The surface this binder covers is mostly loop, edged by helix, and it sets a hydrophobic patch of tryptophan, leucine and proline beside charged side chains. It belongs to a Cro/CI family transcriptional regulator from Enterobacterales, and the binder is a nanobody of 115 residues. Every structure and binding effect here is computed, and none is measured.

Target sequence: MQETIQQKIISLCGSQSELARRLGKNSQTVSVWFRTQVASTEVINASRALEWQVTPHELRPDLYPNPTDGLPSQQA

Starting nanobody: QLQLVESGGGLVQAGGSMRLSCAASRNIAYFTVGWHRQAPGKQRELVAKIFFDDITYADSVKGRFTISRDNTKNTVYLQMNSLKVEDTAVYYCAAREAGSDYDYWGQGTQVTVSS

Predicted starting complex, target first:
């Protein structure tokens, strides 16, 4: 995970443990994400837990290459 | 810059209904828009927020209030039903773009619920 995104997440949540609490995950799971990347199945959940202040694109640009990819239903 | 203007507030009897509007000065499709309220002597609290189909309500208003948006009018609404005296507050619209940590705020509209 990019250092700037790590710092943004900590600024928003306060801690890795708080993000884990919001997601119903243990702190070790989130600690692994900080050292590597957010699991592909959890990117949307993580972004939602951060109130969309960190987008799926910011968390995993390899999976969500456009800035608005992965945001909630965009239109009909 | 984004400007937000609330309207629709006023005096209403308990049990009544009221609809608030938040008009934005530009497109807000990629913004989380929320209604907050502040009663005298209390801290401002979130009432409801909307981002596309992701909607959240405070427990105290669930089942009574409905948030919605019309992106063609850059407007977000709060339909308030079964109003109670404790709903009396200044209601503020706030908006935050996806990926941002900066909130834009309106100036507020007074809602007064009389018994």
């Amino acid at each position: 995970m990019q250092e700037t995104i790590q710092q943004k997440i900590i600024s928003l949540c306060g801690s890795q443990s708080e993000l884990a609490r919001r997601l119903g995950k243990n702190s070790q799971t989130v600690s692994v994400w900080f050292r590597t990347q957010v699991a592909s199945t959890e990117v949307i959940n993580a972004s939602r837990a951060l109130e969309w202040q960190v987008t799926p694109h910011e968390l995993r640009p390899d999976l969500y290459p456009n800035p608005t990819d992965g945001l909630p239903s965009q239109q009909a | 810059q984004l400007q937000l203007v609330e309207s629709g507030g006023g005096l209403v009897q308990a049990g009544g209904s009221m609809r608030l509007s938040c008009a934005a000065s530009r497109n807000i499709a990629y913004f989380t828009v929320g209604w907050h309220r502040q009663a005298p002597g209390k801290q401002r609290e979130l009432v409801a927020k909307i981002f596309f189909d992701d909607i959240t309500y405070a427990d105290s208003v669930k089942g009574r209030f409905t948030i919605s948006r019309d992106n063609t009018k850059n407007t977000v609404y709060l339909q308030m039903n079964s109003l109670k005296v404790e709903d009396t507050a200044v209601y503020y619209c706030a908006a935050r773009e996806a990926g941002s940590d900066y909130d834009y705020w309106g100036q507020g509209t007074q809602v007064t619920v009389s018994s």

Numbering runs sequentially along each chain, with no antibody scheme. At the start, the binder's Y30, F51 and A98 gather around the target's L71, and its F52 lies along the target's P72 to Q74. The binder's K49 and R96 form salt bridges with the target's E51, while its D54 pairs with the target's R48. Each mutant is made from the best design so far, the incumbent, and compared with it.

Is T32A worth synthesizing if the goal is tighter binding? No, it is predicted to bind worse. The binder's T32, in CDR1, only grazes the target's E51 and W52, yet with alanine there the nanobody cannot be placed reliably. Such light contact does little to explain the loss, though threonine may help support its own loop.

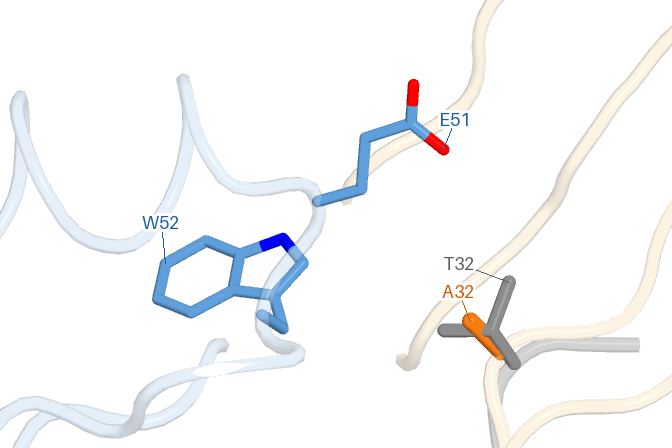
T32A is shown near the target's E51 and W52, with the old side chain gray, the new one orange and target residues blue. Dashes in these pictures mark polar contacts in a single prediction; the text goes by what most predictions agree on, which may be fewer bonds.

Could A98L boost binding to the target? No, it is expected to reduce it. The binder's A98, in CDR3, rests against the target's L71, and the leucine mutant has no dependable binding position. A larger hydrophobic side chain can bury more surface, but only if it has room, and this spot may have little to spare.

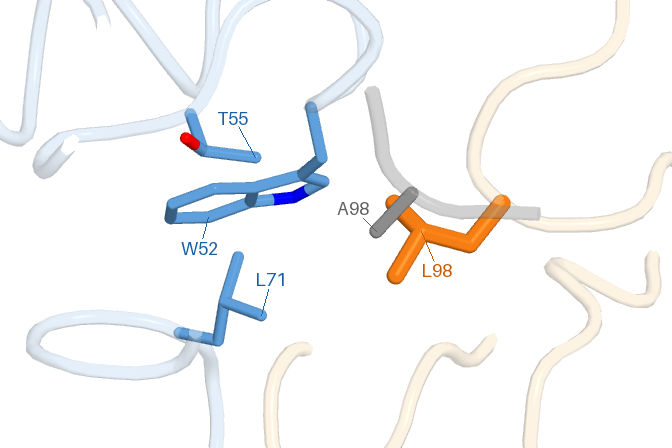
A98L is shown with the target's W52, T55 and L71.

Should S100I be considered a gain-of-binding mutant? No, it loses binding in the prediction. The binder's S100, in CDR3, hydrogen-bonds through its backbone to the target's Q53, and the mutant's placement is uncertain. Isoleucine has the same backbone groups, so any harm is probably indirect, perhaps from a branched side chain restricting the loop's shape.

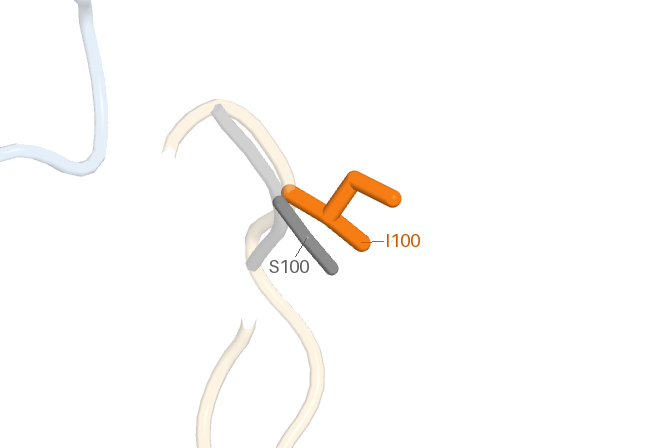
S100I is shown with no target residue close enough to be drawn.

Does F52H reduce the binder's affinity for the target? Yes, the computed affinity falls. In CDR2, the binder's F52 lays its ring along the target's P72, S73 and Q74, while the histidine mutant yields no trustworthy complex. Histidine is also aromatic, but being smaller and more polar, it may cover the proline and its neighbors less well.

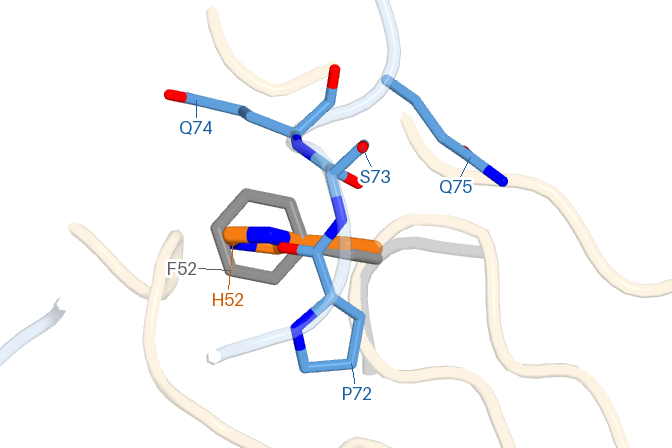
F52H is shown beside the target's P72, S73, Q74 and Q75.

Could A98Q give the binder a tighter hold on the target? No, the modelled hold is looser. Alanine's contact with the target's L71 gives way to an arrangement too uncertain to read. Polar glutamine and hydrophobic leucine both do worse at this CDR3 position, which suggests that their shared extra bulk is the trouble.

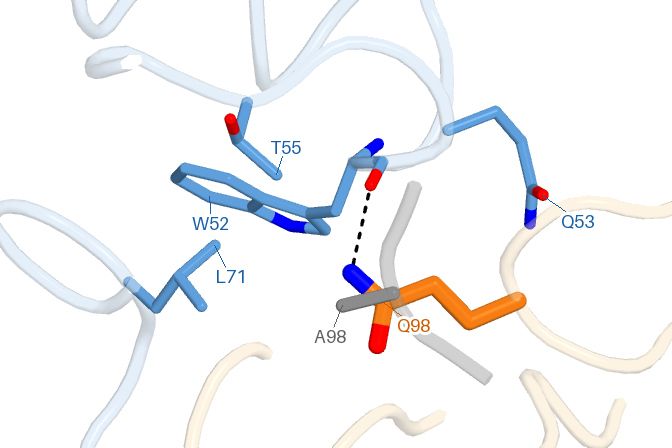
A98Q is shown among the target's W52, Q53, T55 and L71.

Is R96P worth making for tighter binding? No, the prediction is that it binds worse. The binder's R96, in CDR3, forms a salt bridge with the target's E51 and leans on its Q53, and the proline mutant finds no convincing fit. Proline removes the charge and constrains the backbone, and either change could be responsible.

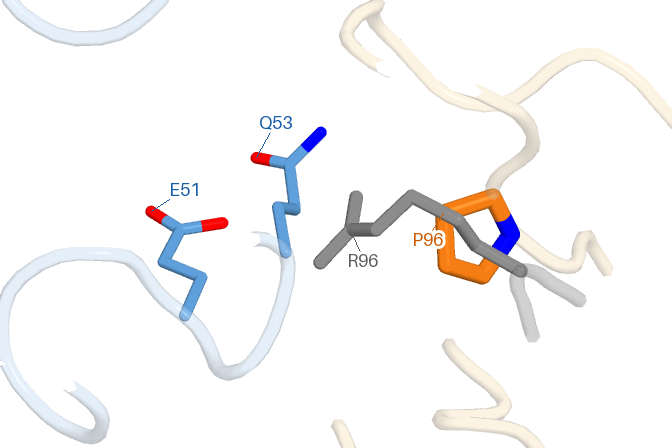
R96P is laid onto the earlier design's pose, beside the target's E51 and Q53.

Could Y30I strengthen the interaction? No, it is predicted to weaken it. The binder's Y30, in CDR1, sits against the target's T68 and L71, whereas the contacts of isoleucine cannot be assigned with confidence. Isoleucine is a reasonable partner for leucine in general, so the result hints that tyrosine's reach or flat ring matters here.

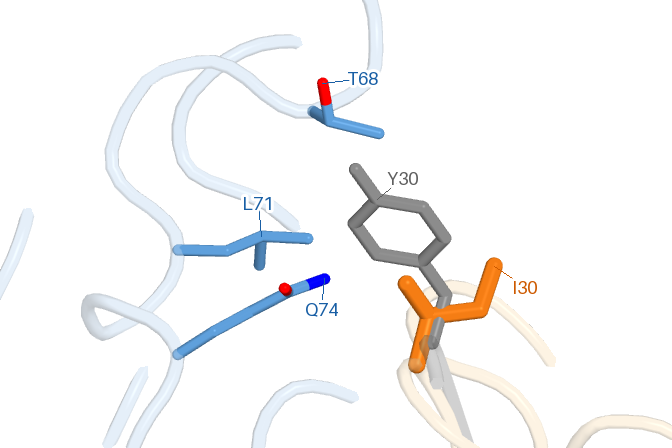
Y30I is shown with the target's T68, L71 and Q74.

Does R96L count as a gain in binding? No, it is a computed loss. Leucine might imitate the hydrocarbon stretch of arginine against the target's Q53, but it offers nothing polar to the target's E51, and the mutant's position remains unresolved. Since leucine leaves the backbone ordinary, proline's rigidity is unlikely to be the whole story at this site.

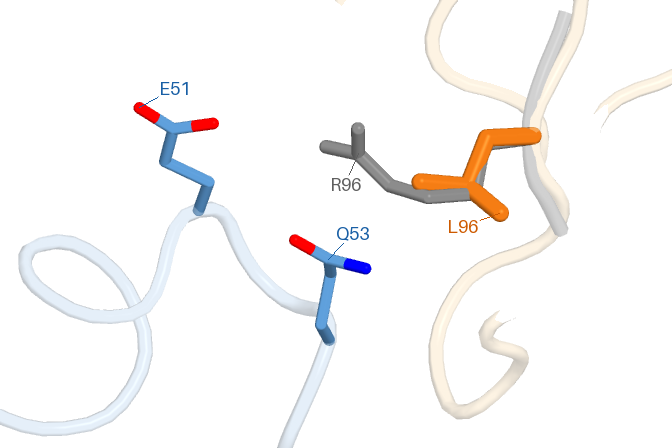
R96L is shown next to the target's E51 and Q53.

Does D54E reduce the binder's affinity? No, it raises the predicted affinity. The binder's D54, in CDR2, already has a salt bridge to the target's R48 and a hydrogen bond to its W52. Glutamate keeps both and also packs against those residues, plausibly because its extra methylene brings more surface within reach. Elsewhere the binder's R96 loses its salt bridge to the target's E51, but the mutant still comes out ahead and becomes the incumbent.

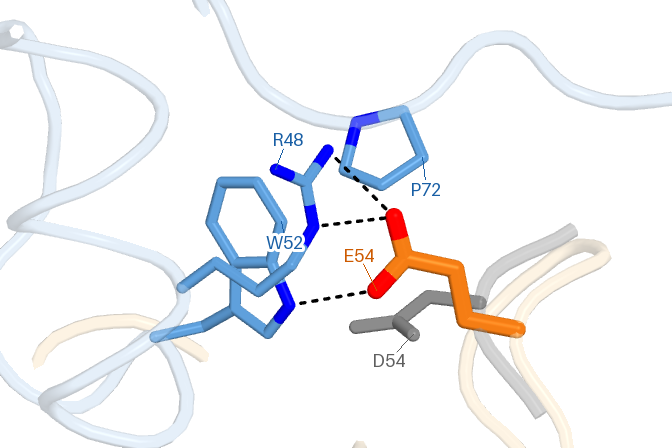
D54E is shown with the target's R48, W52 and P72.

Could A98E tighten the new incumbent's hold? No, the hold is predicted to be far looser. Where alanine nestles against the target's L71, glutamate leaves the nanobody without a credible placement. Bulk is again a likely cause, and a negative charge near the target's E51 may add to the cost.

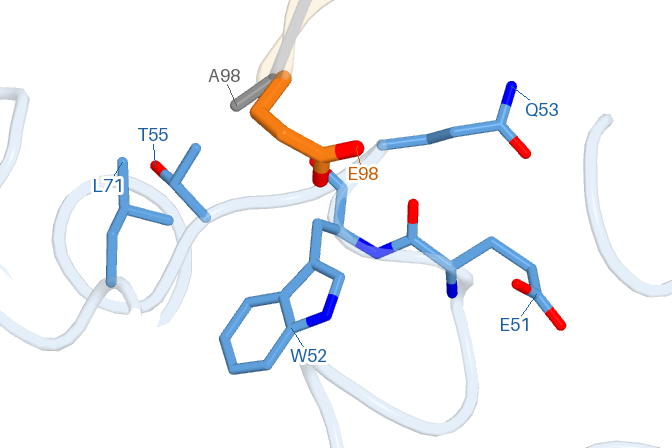
A98E is laid onto the earlier design's pose, among the target's E51, W52, Q53, T55 and L71.

Is R96K worth synthesizing to improve binding? No, it is expected to bind far worse. In the incumbent, R96 hydrogen-bonds to the backbone of the target's E51 and rests on its Q53, while the lysine mutant cannot be positioned with any certainty. Lysine keeps the positive charge, so arginine's length and flat, hydrogen-bonding guanidinium group seem to matter as well.

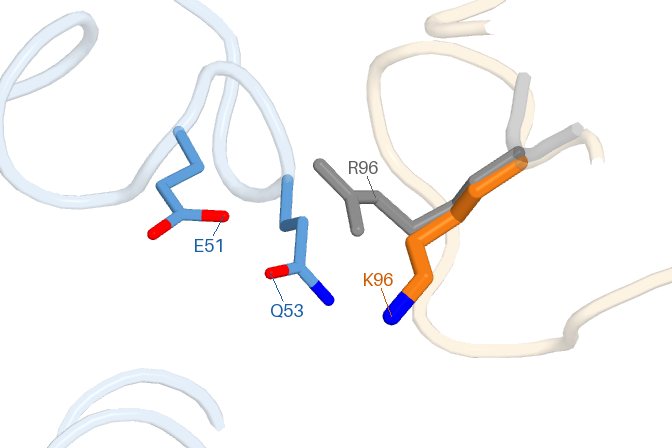
R96K is shown near the target's E51 and Q53.

Could R96N boost binding? No, computed binding drops sharply. No reliable complex emerges to show what replaces arginine's contacts with the target's E51 backbone and Q53. Asparagine can donate hydrogen bonds, but it is neutral and much shorter, and probably cannot span the same gap.

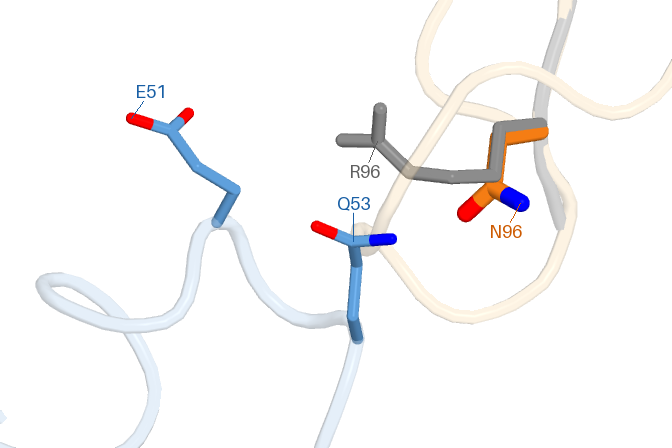
R96N is laid onto the earlier design's pose, with the target's E51 and Q53.

Should D53N be considered a gain-of-binding mutant? Yes, it is predicted to gain binding. The binder's D53, in CDR2, lies against the target's Q75, whereas asparagine merely brushes the target's S73, so the contacts do not explain the gain. One possibility is that shedding a negative charge next to the binder's own E54 eases repulsion within the loop. The incumbent now carries D53N+D54E.

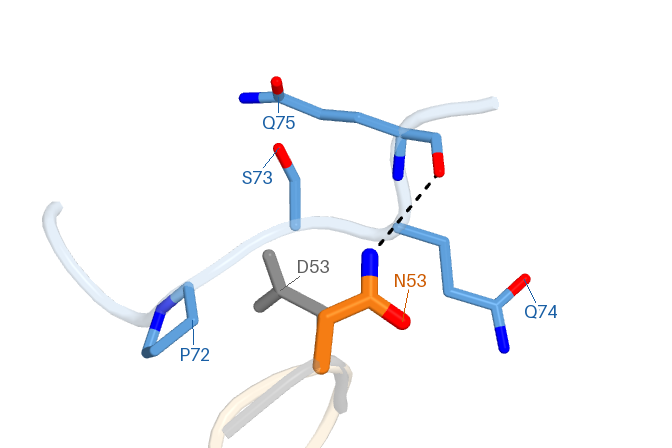
D53N is shown beside the target's P72, S73, Q74 and Q75.

Does Y30P lower the binder's affinity? Yes, the modelled affinity is much lower. The ring that meets the target's T68 and L71 is gone, and it is unclear how the mutant would sit. Like isoleucine, proline probably cannot cover the same surface, and it may also distort CDR1.

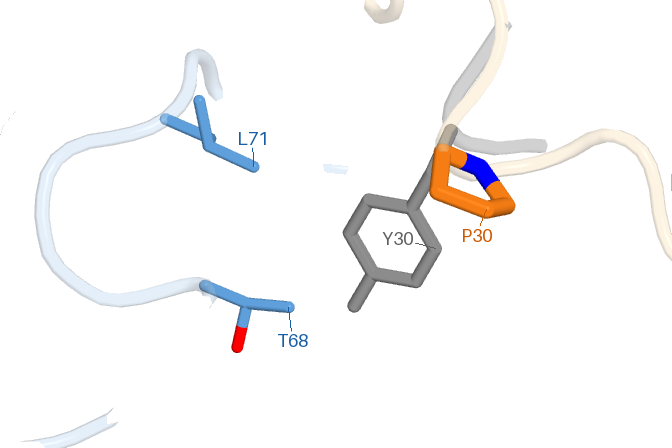
Y30P is shown with the target's T68 and L71.

Could R96E give the binder a firmer grip? No, the predicted grip is far weaker. Arginine's hydrogen bond to the target's E51 backbone and its packing against the target's Q53 disappear, glutamate keeps no consistent contact, and the nanobody sits differently. Repulsion from E51 is plausible, although the neutral and positive replacements suggest that losing arginine is costly in itself.

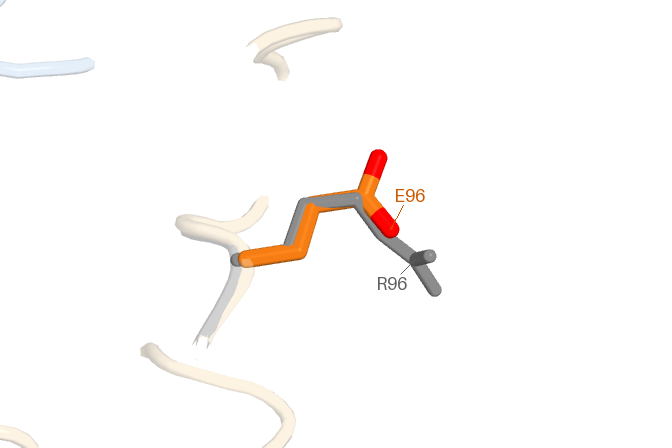
R96E is shown with the old binder laid onto the new pose and no target residue near enough to be drawn.

Is D101T worth making if the aim is tighter binding? Yes, it is predicted to bind better. The binder's D101, in CDR3, only skims the target's L12 and Q53, while threonine packs against L12, where its methyl group probably suits leucine better than a carboxylate does. The binder's R96 also regains its salt bridge to the target's E51, and the binder's S100 loses its backbone hydrogen bond to the target's Q53, so the benefit may be partly indirect. D101T joins the incumbent.

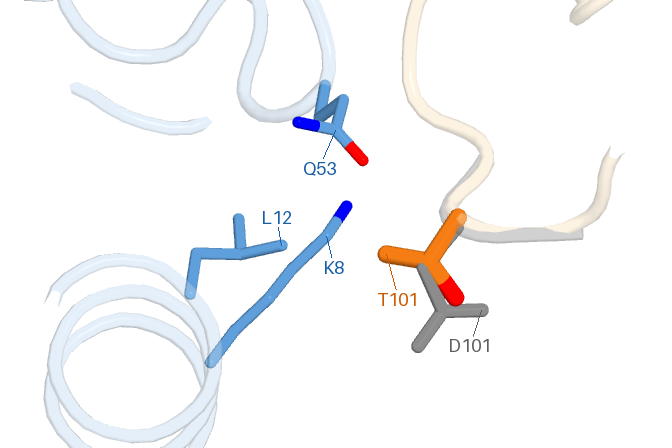
D101T is shown with the target's K8, L12 and Q53.

Could Y30S enhance binding to the target? No, it is expected to reduce it greatly. Serine keeps a hydroxyl but has no lasting contact with the target, where tyrosine lies against the target's T68 and L71. Together with isoleucine and proline, it points to the large aromatic ring as the useful feature.

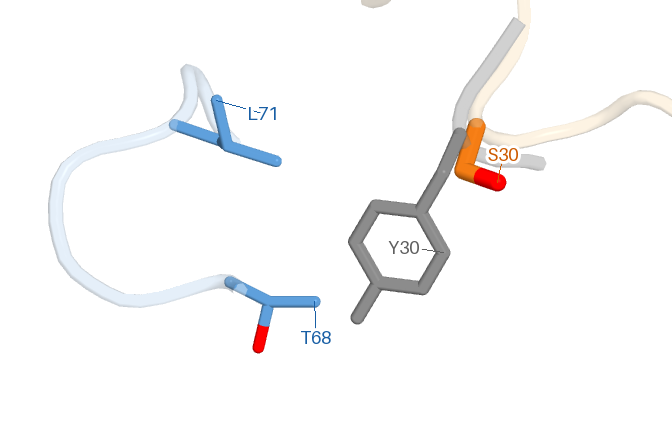
Y30S is shown near the target's T68 and L71.

The best design of the series is D53N+D54E+D101T, which is predicted to bind far better than the start and has a confidently modelled interface.

Its sequence: QLQLVESGGGLVQAGGSMRLSCAASRNIAYFTVGWHRQAPGKQRELVAKIFFNEITYADSVKGRFTISRDNTKNTVYLQMNSLKVEDTAVYYCAAREAGSTYDYWGQGTQVTVSS

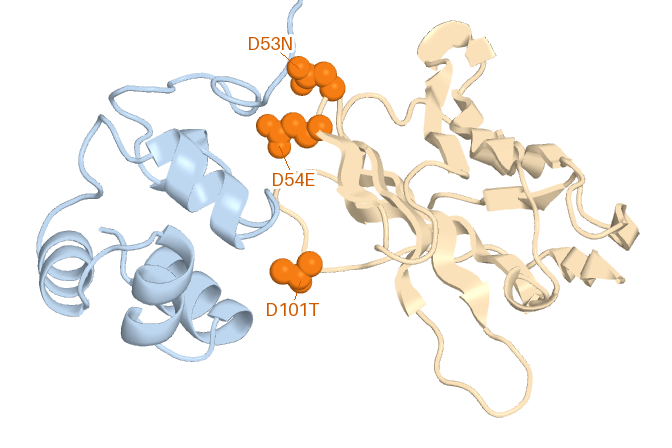
The whole final complex is shown with the target pale blue, the binder pale orange and the side chains that differ from the start as orange spheres.

Against this target, the predictions favor aromatic side chains over the hydrophobic loop surface. The binder's Y30 covers the target's T68 and L71, its F51 meets the target's W52, L71 and P72, and its F52 lies on the target's P72 and S73. Alongside them, binder position 98 does best as a small alanine, and position 32 prefers threonine to alanine.

For the polar contacts, the predictions favor arginine at binder position 96, reaching both the side chain and backbone of the target's E51, and glutamate at 54, pairing with the target's R48 while packing against its W52 and P72. The binder's K49 also pairs with the target's E51, and the backbone of its G99 bonds to the target's K8 and W52, though these positions, like F51, go untested. At the margins, neutral asparagine at 53 and threonine at 101 are preferred to aspartate. The changes to avoid, by these predictions, are replacing the ring at 30 with a smaller side chain, putting histidine at 52 or isoleucine at 100, enlarging 98, and giving up arginine at 96, even for lysine.